Minibinder design against tRNA-specific adenosine deaminase

The target is tRNA-specific adenosine deaminase.

Target sequence: MEDRKSDTKYMKMALEEAKKSGQAEEVPVGAILVKGDEVIARDHNRCIALNDPTAHAEILVLRKAGEILNNYRLNDTVMYVTAEPCPMCASAMVHSRISRLVFGAVEPKFGAVESRFKLLQDEGLNHKIEVSRGVLEEECAEILKDFFKERRGNLKEVRSSPAYAKASADKEFGELNR

Starting binder sequence: QHPSLEELRRMEREAKRQLRSLNKQMVDVEERQAERQESGSATAETAAEAEAEMRRLTAEFDATLARLREVRRLMQ

Co-folded model of the target and the binder:
């Protein structure tokens, strides 16, 4: 209960970061890194703005945190991210030695935690990350759905397919290279 | 006149402290607005004020991070 109350607070902050990304017409994913009771870094998806295909919210937060803490190992930290990490971000979290990952919405097509891959569960890894899912899951999924719905509307003159309209935000999220 | 290594280390520590302080200030702004929303005292005016303060704090954070990076470059 205490962990869930704090988790909800930090996931709300990650959602505010995700909104900034959506307003900039980037896939709306936000992330926060916390150590103890202190927010160390926050950011959102910036792949288009930075011309960098690796500029996911998680990667940017890990880089900022390393600079702020003056250490590439981020022990005893918790990552909050609004969407299930992809394989790149999941591997980066293992390298960074974060202790815990909290994510909101699943990403069925490319999610690397419990969906398409289970990278953090591999017994061969030399670092274990505790995982909690589903914190503010509906809100996290909804911001993605709204983003893809708006972009489908912008393409209505091009006649988007029924399959595109049926695909949830998590499918379209996984197909859009963020 | 170039800062000494000792001055650069002091500047680095100050920048890191400021980054952590700015993060705390941003959390405080967000928490105050969340409390206003829960108590029914939030207005369009208080929301606009919180948003403007968050933009100001974010700009200060970005500037301070850029300063930290420059100080570290000079220490190489």
């Amino acid at each position: 209960m205490e962990d869930r109350k704090s988790d909800t607070k930090y996931m709300k902050m990650a959602l505010e970061e995700a909104k900034k990304s959506g307003q900039a017409e980037e896939v709306p994913v936000g992330a926060i890194l916390v150590k103890g009771d202190e927010v160390i870094a926050r950011d959102h998806n910036r792949c288009i703005a930075l011309n960098d295909p690796t500029a996911h919210a998680e990667i940017l937060v890990l880089r900022k945190a390393g600079e702020i803490l003056n250490n590439y190992r981020l022990n005893d930290t918790v990552m909050y991210v609004t969407a299930e990490p992809c394989p790149m971000c999941a591997s980066a979290m293992v390298h960074s030695r974060i202790s815990r990952l909290v994510f909101g919405a699943v990403e069925p097509k490319f999610g690397a935690v419990e969906s398409r891959f289970k990278l953090l569960q591999d017994e061969g890894l030399n670092h274990k990350i505790e995982v909690s899912r589903g914190v503010l899951e509906e809100e996290c999924a909804e911001i993605l759905k709204d983003f893809f719905k708006e972009r489908r509307g912008n393409l209505k003159e091009v006649r988007s397919s029924p399959a595109y309209a049926k695909a949830s935000a998590d499918k379209e999220f996984g197909e859009l290279n963020r | 006149q170039h800062p000494s290594l000792e001055e650069l280390r002091r500047m680095e520590r100050e920048a890191k402290r400021q980054l952590r302080s700015l993060n705390k200030q941003m959390v405080d702004v967000e928490e105050r607005q969340a409390e206003r929303q829960e108590s029914g005292s939030a207005t369009a005016e208080t929301a606009a004020e919180a948003e403007a303060e968050m933009r100001r704090l974010t700009a200060e954070f970005d500037a301070t991070l850029a300063r930290l990076r420059e100080v570290r470059r000079l220490m190489q």

All structures and binding outcomes here are computational predictions, and none has been measured.

Trial 1 makes two changes, p.Arg20His and p.Arg69His. When introduced into the starting binder, they greatly impair predicted binding. Binder Arg20, in helix 1, forms a salt bridge with Glu38 on a target strand, and Arg69, in helix 2, forms one with Glu67 on a target helix. The variant cannot be placed reliably on the target. Histidine is shorter and mostly uncharged, so it probably sustains neither pairing, though the two effects cannot be separated. The starting binder remains the working design.

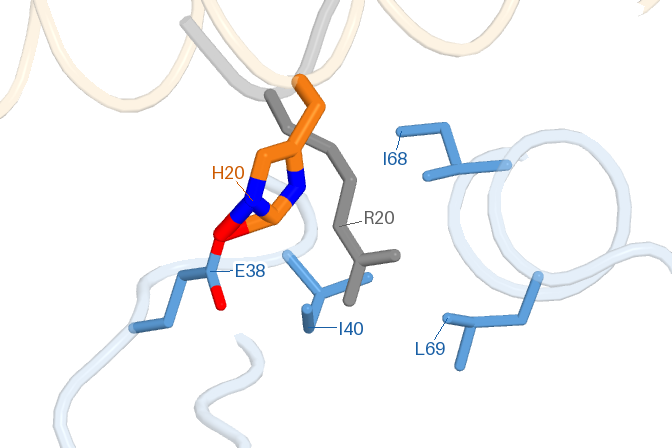
The p.Arg20His change near target Glu38, Ile40 and Ile68, with the old side chain gray, the new one orange and target residues blue. Here and below, any dashes link polar atoms that lie close in one sampled model; the description keeps to bonds found in a majority of the models.

Trial 2 combines p.Arg20Tyr with p.Arg72Lys. This variant is predicted to be a much weaker binder than the working design. Tyr20 lies against target Ile40 and Ile68 but gives up the Glu38 salt bridge, and binder Phe61 loses touch with Ile68, while binder Glu30 gains target Met13. In helix 2, Lys72 keeps the arginine's hydrogen bonds to target Asn70 and the Glu67 backbone. Position 20 is therefore the likelier cause, with a ring apparently a poor substitute for the charge. Both changes are dropped.

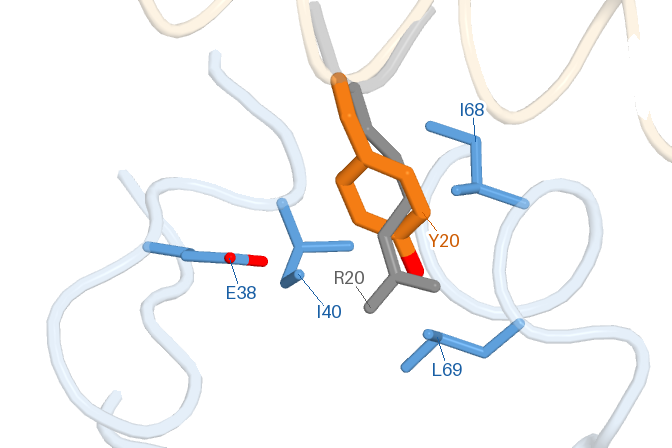
The p.Arg20Tyr change near target Glu38, Ile40 and Ile68.

Trial 3 introduces p.Pro3Tyr and p.Leu19Ala. With these, the modelled association with the target seems to improve. Binder position 3, in a loop, has no lasting target contact as either residue, and position 19, in helix 1, only grazes target Ile68 before and after. A smaller side chain there might let the helix settle more comfortably, but the contacts do not explain the gain. Both changes enter the working design.

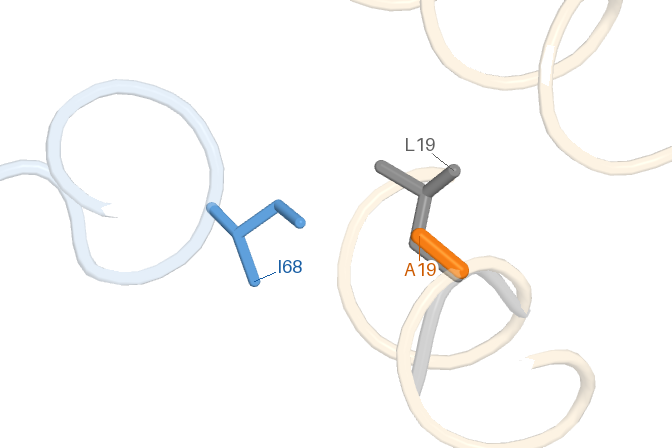
The p.Leu19Ala change beside target Ile68.

Trial 4 tests p.Leu65Tyr, and the predicted binding verdict is favorable. In binder helix 2, Leu65 rests against target Lys64 and Ile68, whereas Tyr65 lies against Lys64 and Glu67. Its neighbors also shift: binder Leu68 now touches Glu67, and Arg72 takes over the Glu67 salt bridge from Arg69. A broad ring with a polar tip plausibly suits these long target side chains, which have hydrocarbon stems and charged ends. The change is carried forward.

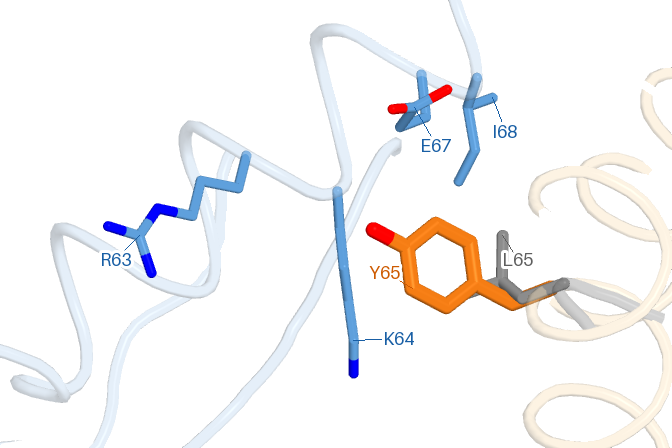
The p.Leu65Tyr change beside target Lys64, Glu67 and Ile68.

Trial 5 brings p.Glu12Arg and p.Lys16Gln into helix 1, and together they improve predicted binding. Binder position 12 only brushes target Asn70 as either residue. Binder Lys16 skims target Glu67, Ile68 and Asn70, while Gln16 hydrogen-bonds to the Glu67 backbone and leans on Ile68. Binder Arg72 meanwhile loses its hydrogen bonds to that backbone and to Asn70. A neutral amide may fit well where this target helix ends, although neither change is tested alone. Both join the working design.

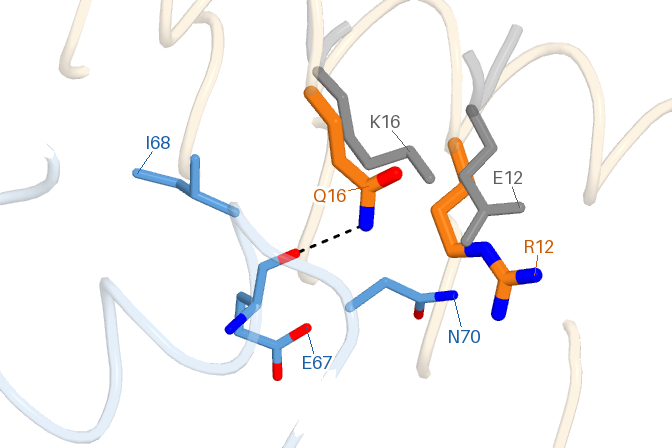
The p.Lys16Gln and p.Glu12Arg changes near target Glu67, Ile68 and Asn70.

Trial 6 pairs p.Ala19Glu with p.Glu31Ile. The variant is expected to bind far more weakly than the working design. Binder Ala19 by now sits against target Ile68, and Glu31, further along helix 1, makes a salt bridge with target Lys9. No dependable bound arrangement emerges for the variant. Putting a charge beside a hydrophobic isoleucine could be costly, as could removing the partner of Lys9, so the cause may be either or both. Neither change is kept.

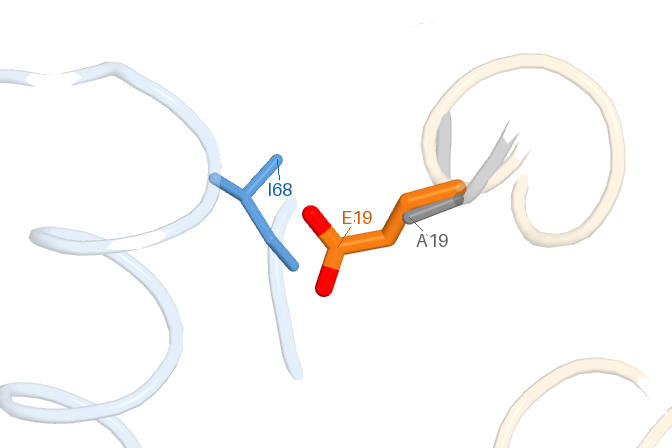
The p.Ala19Glu change beside target Ile68, with the variant laid onto the earlier design's pose.

Trial 7 applies p.Glu51Tyr and p.Leu74Gln. With these, the computed association seems to hold at about the same level. Both positions are in binder helix 2, and neither engages the target consistently before or after. The working design is unchanged.

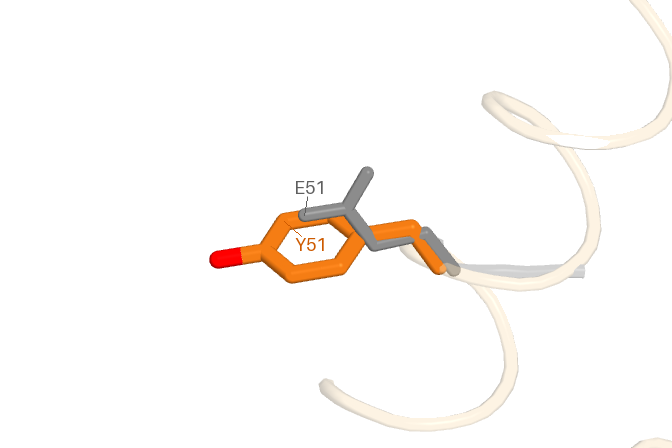
The p.Glu51Tyr change, with no target residue close enough to draw.

Trial 8 takes p.Leu74Gln alone, and the predicted verdict is neutral. Neither leucine nor glutamine holds a contact with the target, so making this site polar appears to matter little to the interface. The change is not adopted.

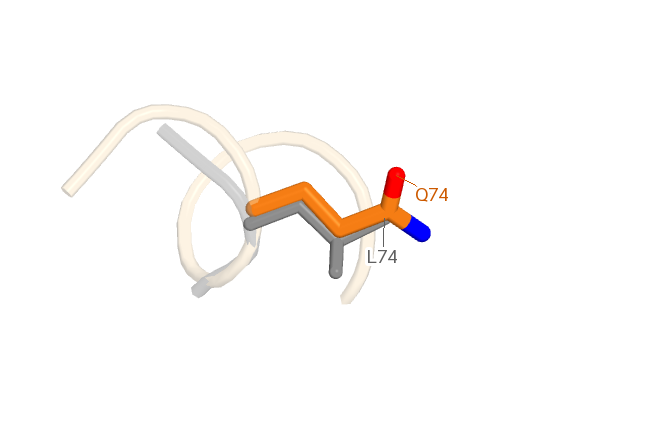
The p.Leu74Gln change, with no target residue close enough to draw.

Trial 9 takes p.Glu51Tyr alone, which has essentially no effect on predicted binding. The ring, like the glutamate, finds no regular partner on the target. The result of trial 7 thus seems to reflect two harmless changes rather than opposing effects. This one is also left out.

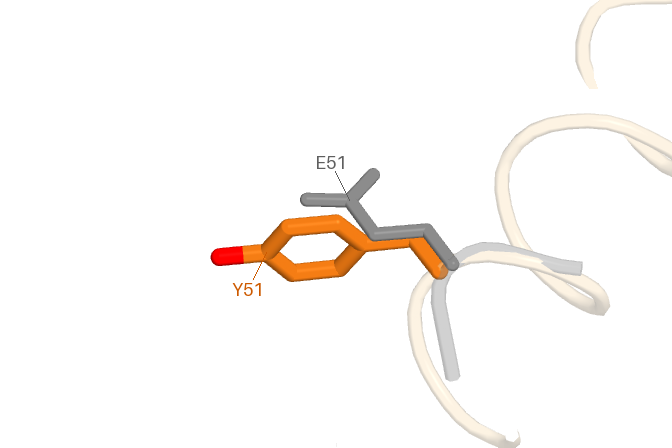
The p.Glu51Tyr change on its own, with no target residue within drawing range.

Trial 10 combines p.Met26Tyr with p.Glu51Tyr, giving a weaker predicted binder than the working design. Binder Met26, in helix 1, has only a glancing contact with Arg42 on a target strand, while Tyr26 presses against it. Arg42 gains a hydrogen bond from binder Thr58 but loses its salt bridge with binder Glu30. Position 51 stays out of contact and was neutral alone, which points to the tyrosine at 26. The pair is dropped.

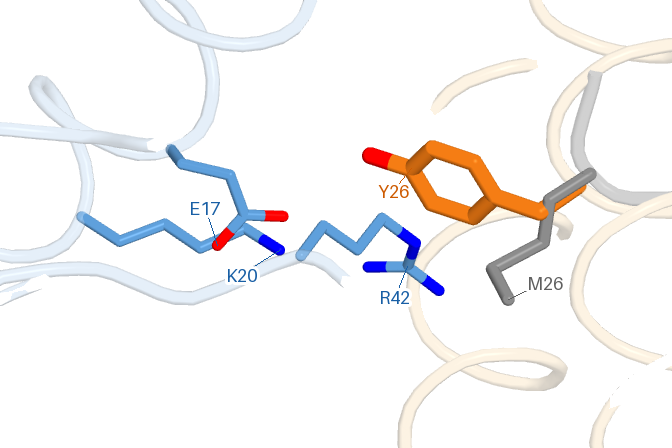
The p.Met26Tyr change near target Glu17, Lys20 and Arg42.

Trial 11 isolates p.Met26Tyr, and the modelled association seems to deteriorate. Again the ring lies against target Arg42, which exchanges binder Glu30 for Thr58 as its partner. This change is enough to produce the decline. The bulky ring probably redirects the arginine, and the new contacts do not repay the disturbance. The working design keeps Met26.

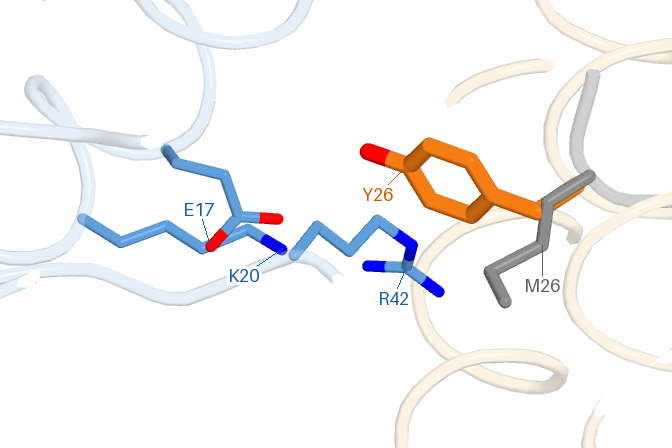
The p.Met26Tyr change on its own, near target Glu17, Lys20 and Arg42.

Trial 12 puts p.Met26Tyr together with p.Glu60Gln, and the predicted verdict is unfavorable. Binder position 60, in helix 2, has no persistent target contact as acid or amide, and the same rearrangement occurs around target Arg42. Removing this charge does not offset the tyrosine, and neither change is retained.

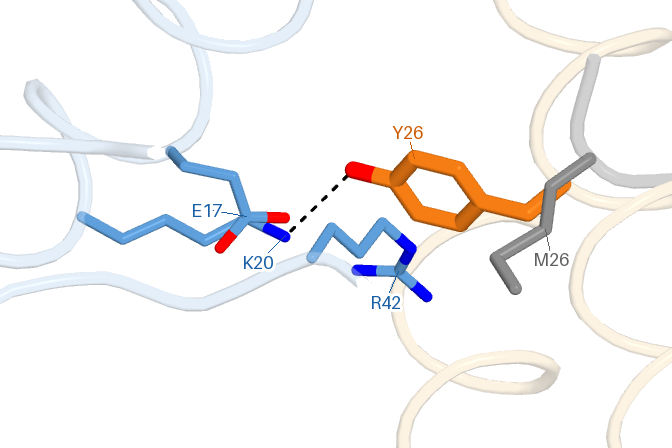
The p.Met26Tyr change from trial 12, near target Glu17, Lys20 and Arg42.

Trial 13 introduces p.Gln16His and p.Tyr65Ala, which severely impair predicted binding. In the working design, binder Gln16 bonds to the backbone of target Glu67 and touches Ile68, while Tyr65 covers Lys64 and Glu67. The variant's position on the target is too uncertain to read contacts from. Histidine may not reproduce the amide's geometry, and alanine cannot span the surface the ring covers, but their shares of the loss are unknown. Both are discarded.

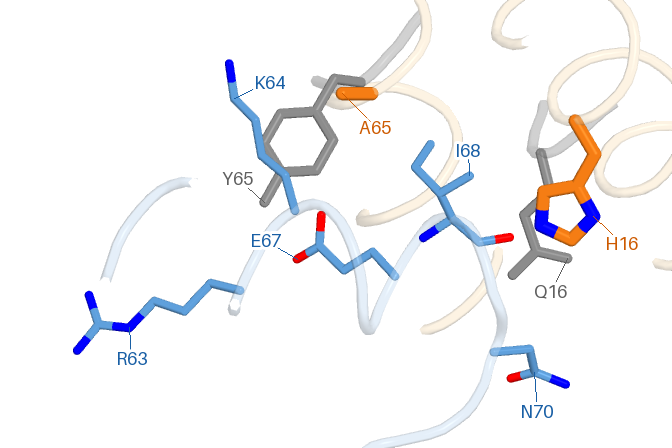
The p.Gln16His and p.Tyr65Ala changes near target Lys64, Glu67, Ile68 and Asn70.

Trial 14 makes p.Asn23Tyr and p.Leu68Phe. The variant is predicted to be a far weaker binder than the working design. Binder Asn23, in helix 1, hydrogen-bonds to the backbone of target Val39 and Ile40, and binder Leu68, in helix 2, fits against target Glu67 and Ile68. Modelling yields no trustworthy complex for the variant. Tyrosine is unlikely to match the short amide's bonds to the strand, and either ring could crowd the interface. Neither change is carried forward.

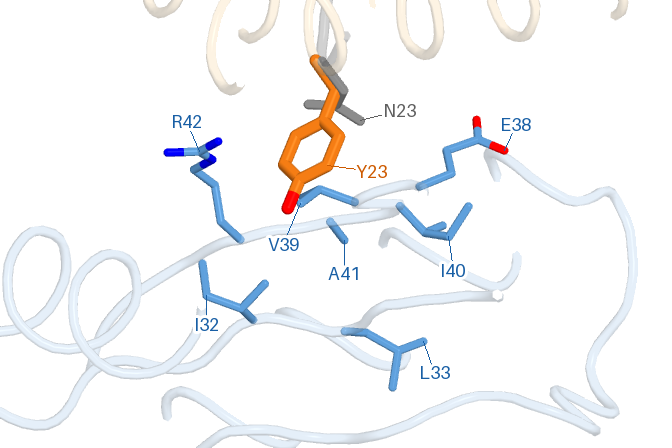
The p.Asn23Tyr change near target Glu38, Val39 and Ile40, with the variant laid onto the earlier design's pose.

Trial 15 tests p.Glu30Phe, and the computed association seems to hold. Binder Glu30 touches target Met13 and pairs with Arg42. Phe30 gives up that salt bridge but lies against target Lys12 and Met13, while binder Met26 closes in on Arg42. Added nonpolar contact plausibly balances the lost pairing. The bridge is therefore replaceable, and its loss may be only part of the trouble with p.Met26Tyr. The working design keeps Glu30.

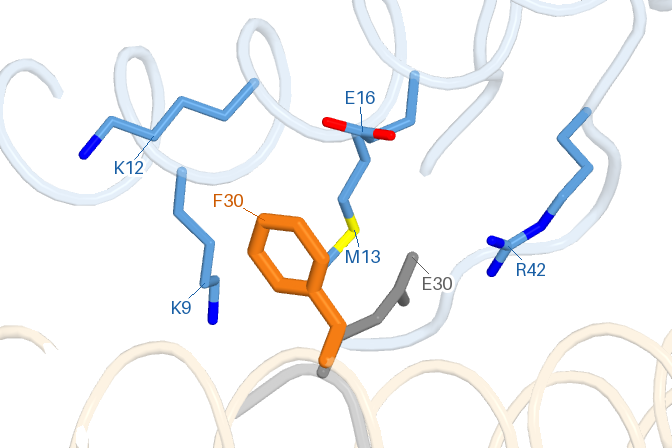
The p.Glu30Phe change near target Lys12, Met13 and Arg42.

The best design overall is the one reached in trial 5, carrying p.Pro3Tyr, p.Glu12Arg, p.Lys16Gln, p.Leu19Ala and p.Leu65Tyr. It is predicted to bind far better than the starting binder, and its interface is modelled with confidence.

Final binder sequence: QHYSLEELRRMRREAQRQARSLNKQMVDVEERQAERQESGSATAETAAEAEAEMRRLTAEFDATYARLREVRRLMQ

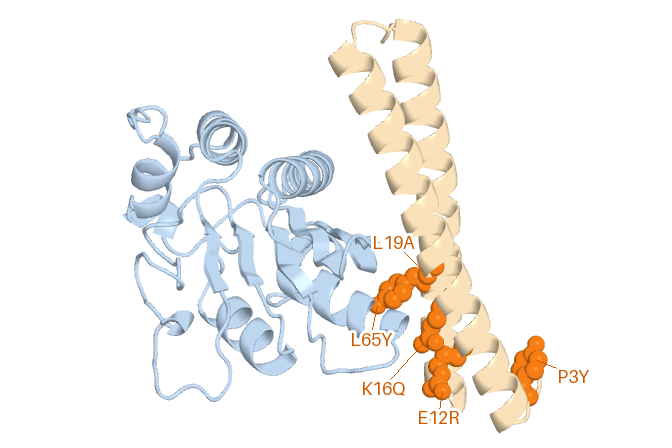
The final complex, with the target pale blue, the binder pale orange and side chains that differ from the start as orange spheres.

The predictions favor a binder that covers the target helix around Lys64, Glu67 and Ile68. That means an amide at binder position 16 to meet the backbone, a small nonpolar residue at 19, Phe61 and Leu68 for hydrophobic contact, tyrosine at 65, and Arg72 to pair with Glu67. Along the target strand, they favor Arg20 opposite Glu38, with Lys24 alongside, and Asn23 bonding to the backbone of Val39 and Ile40. Further along the binder, Val27 covers target Met13 and Val39, Glu31 pairs with target Lys9, and position 30 accepts either glutamate or phenylalanine.

The clearest change to avoid is tyrosine at binder position 26. Replacing Arg20 or Asn23 with a ring, putting an acid at 19, removing the acid at 31, using histidine at 16 or 69, shrinking Tyr65 and enlarging Leu68 all look risky too, though each was tried only as part of a pair. The changes tried at positions 51, 60 and 74, which lack lasting target contacts, offer no predicted gain.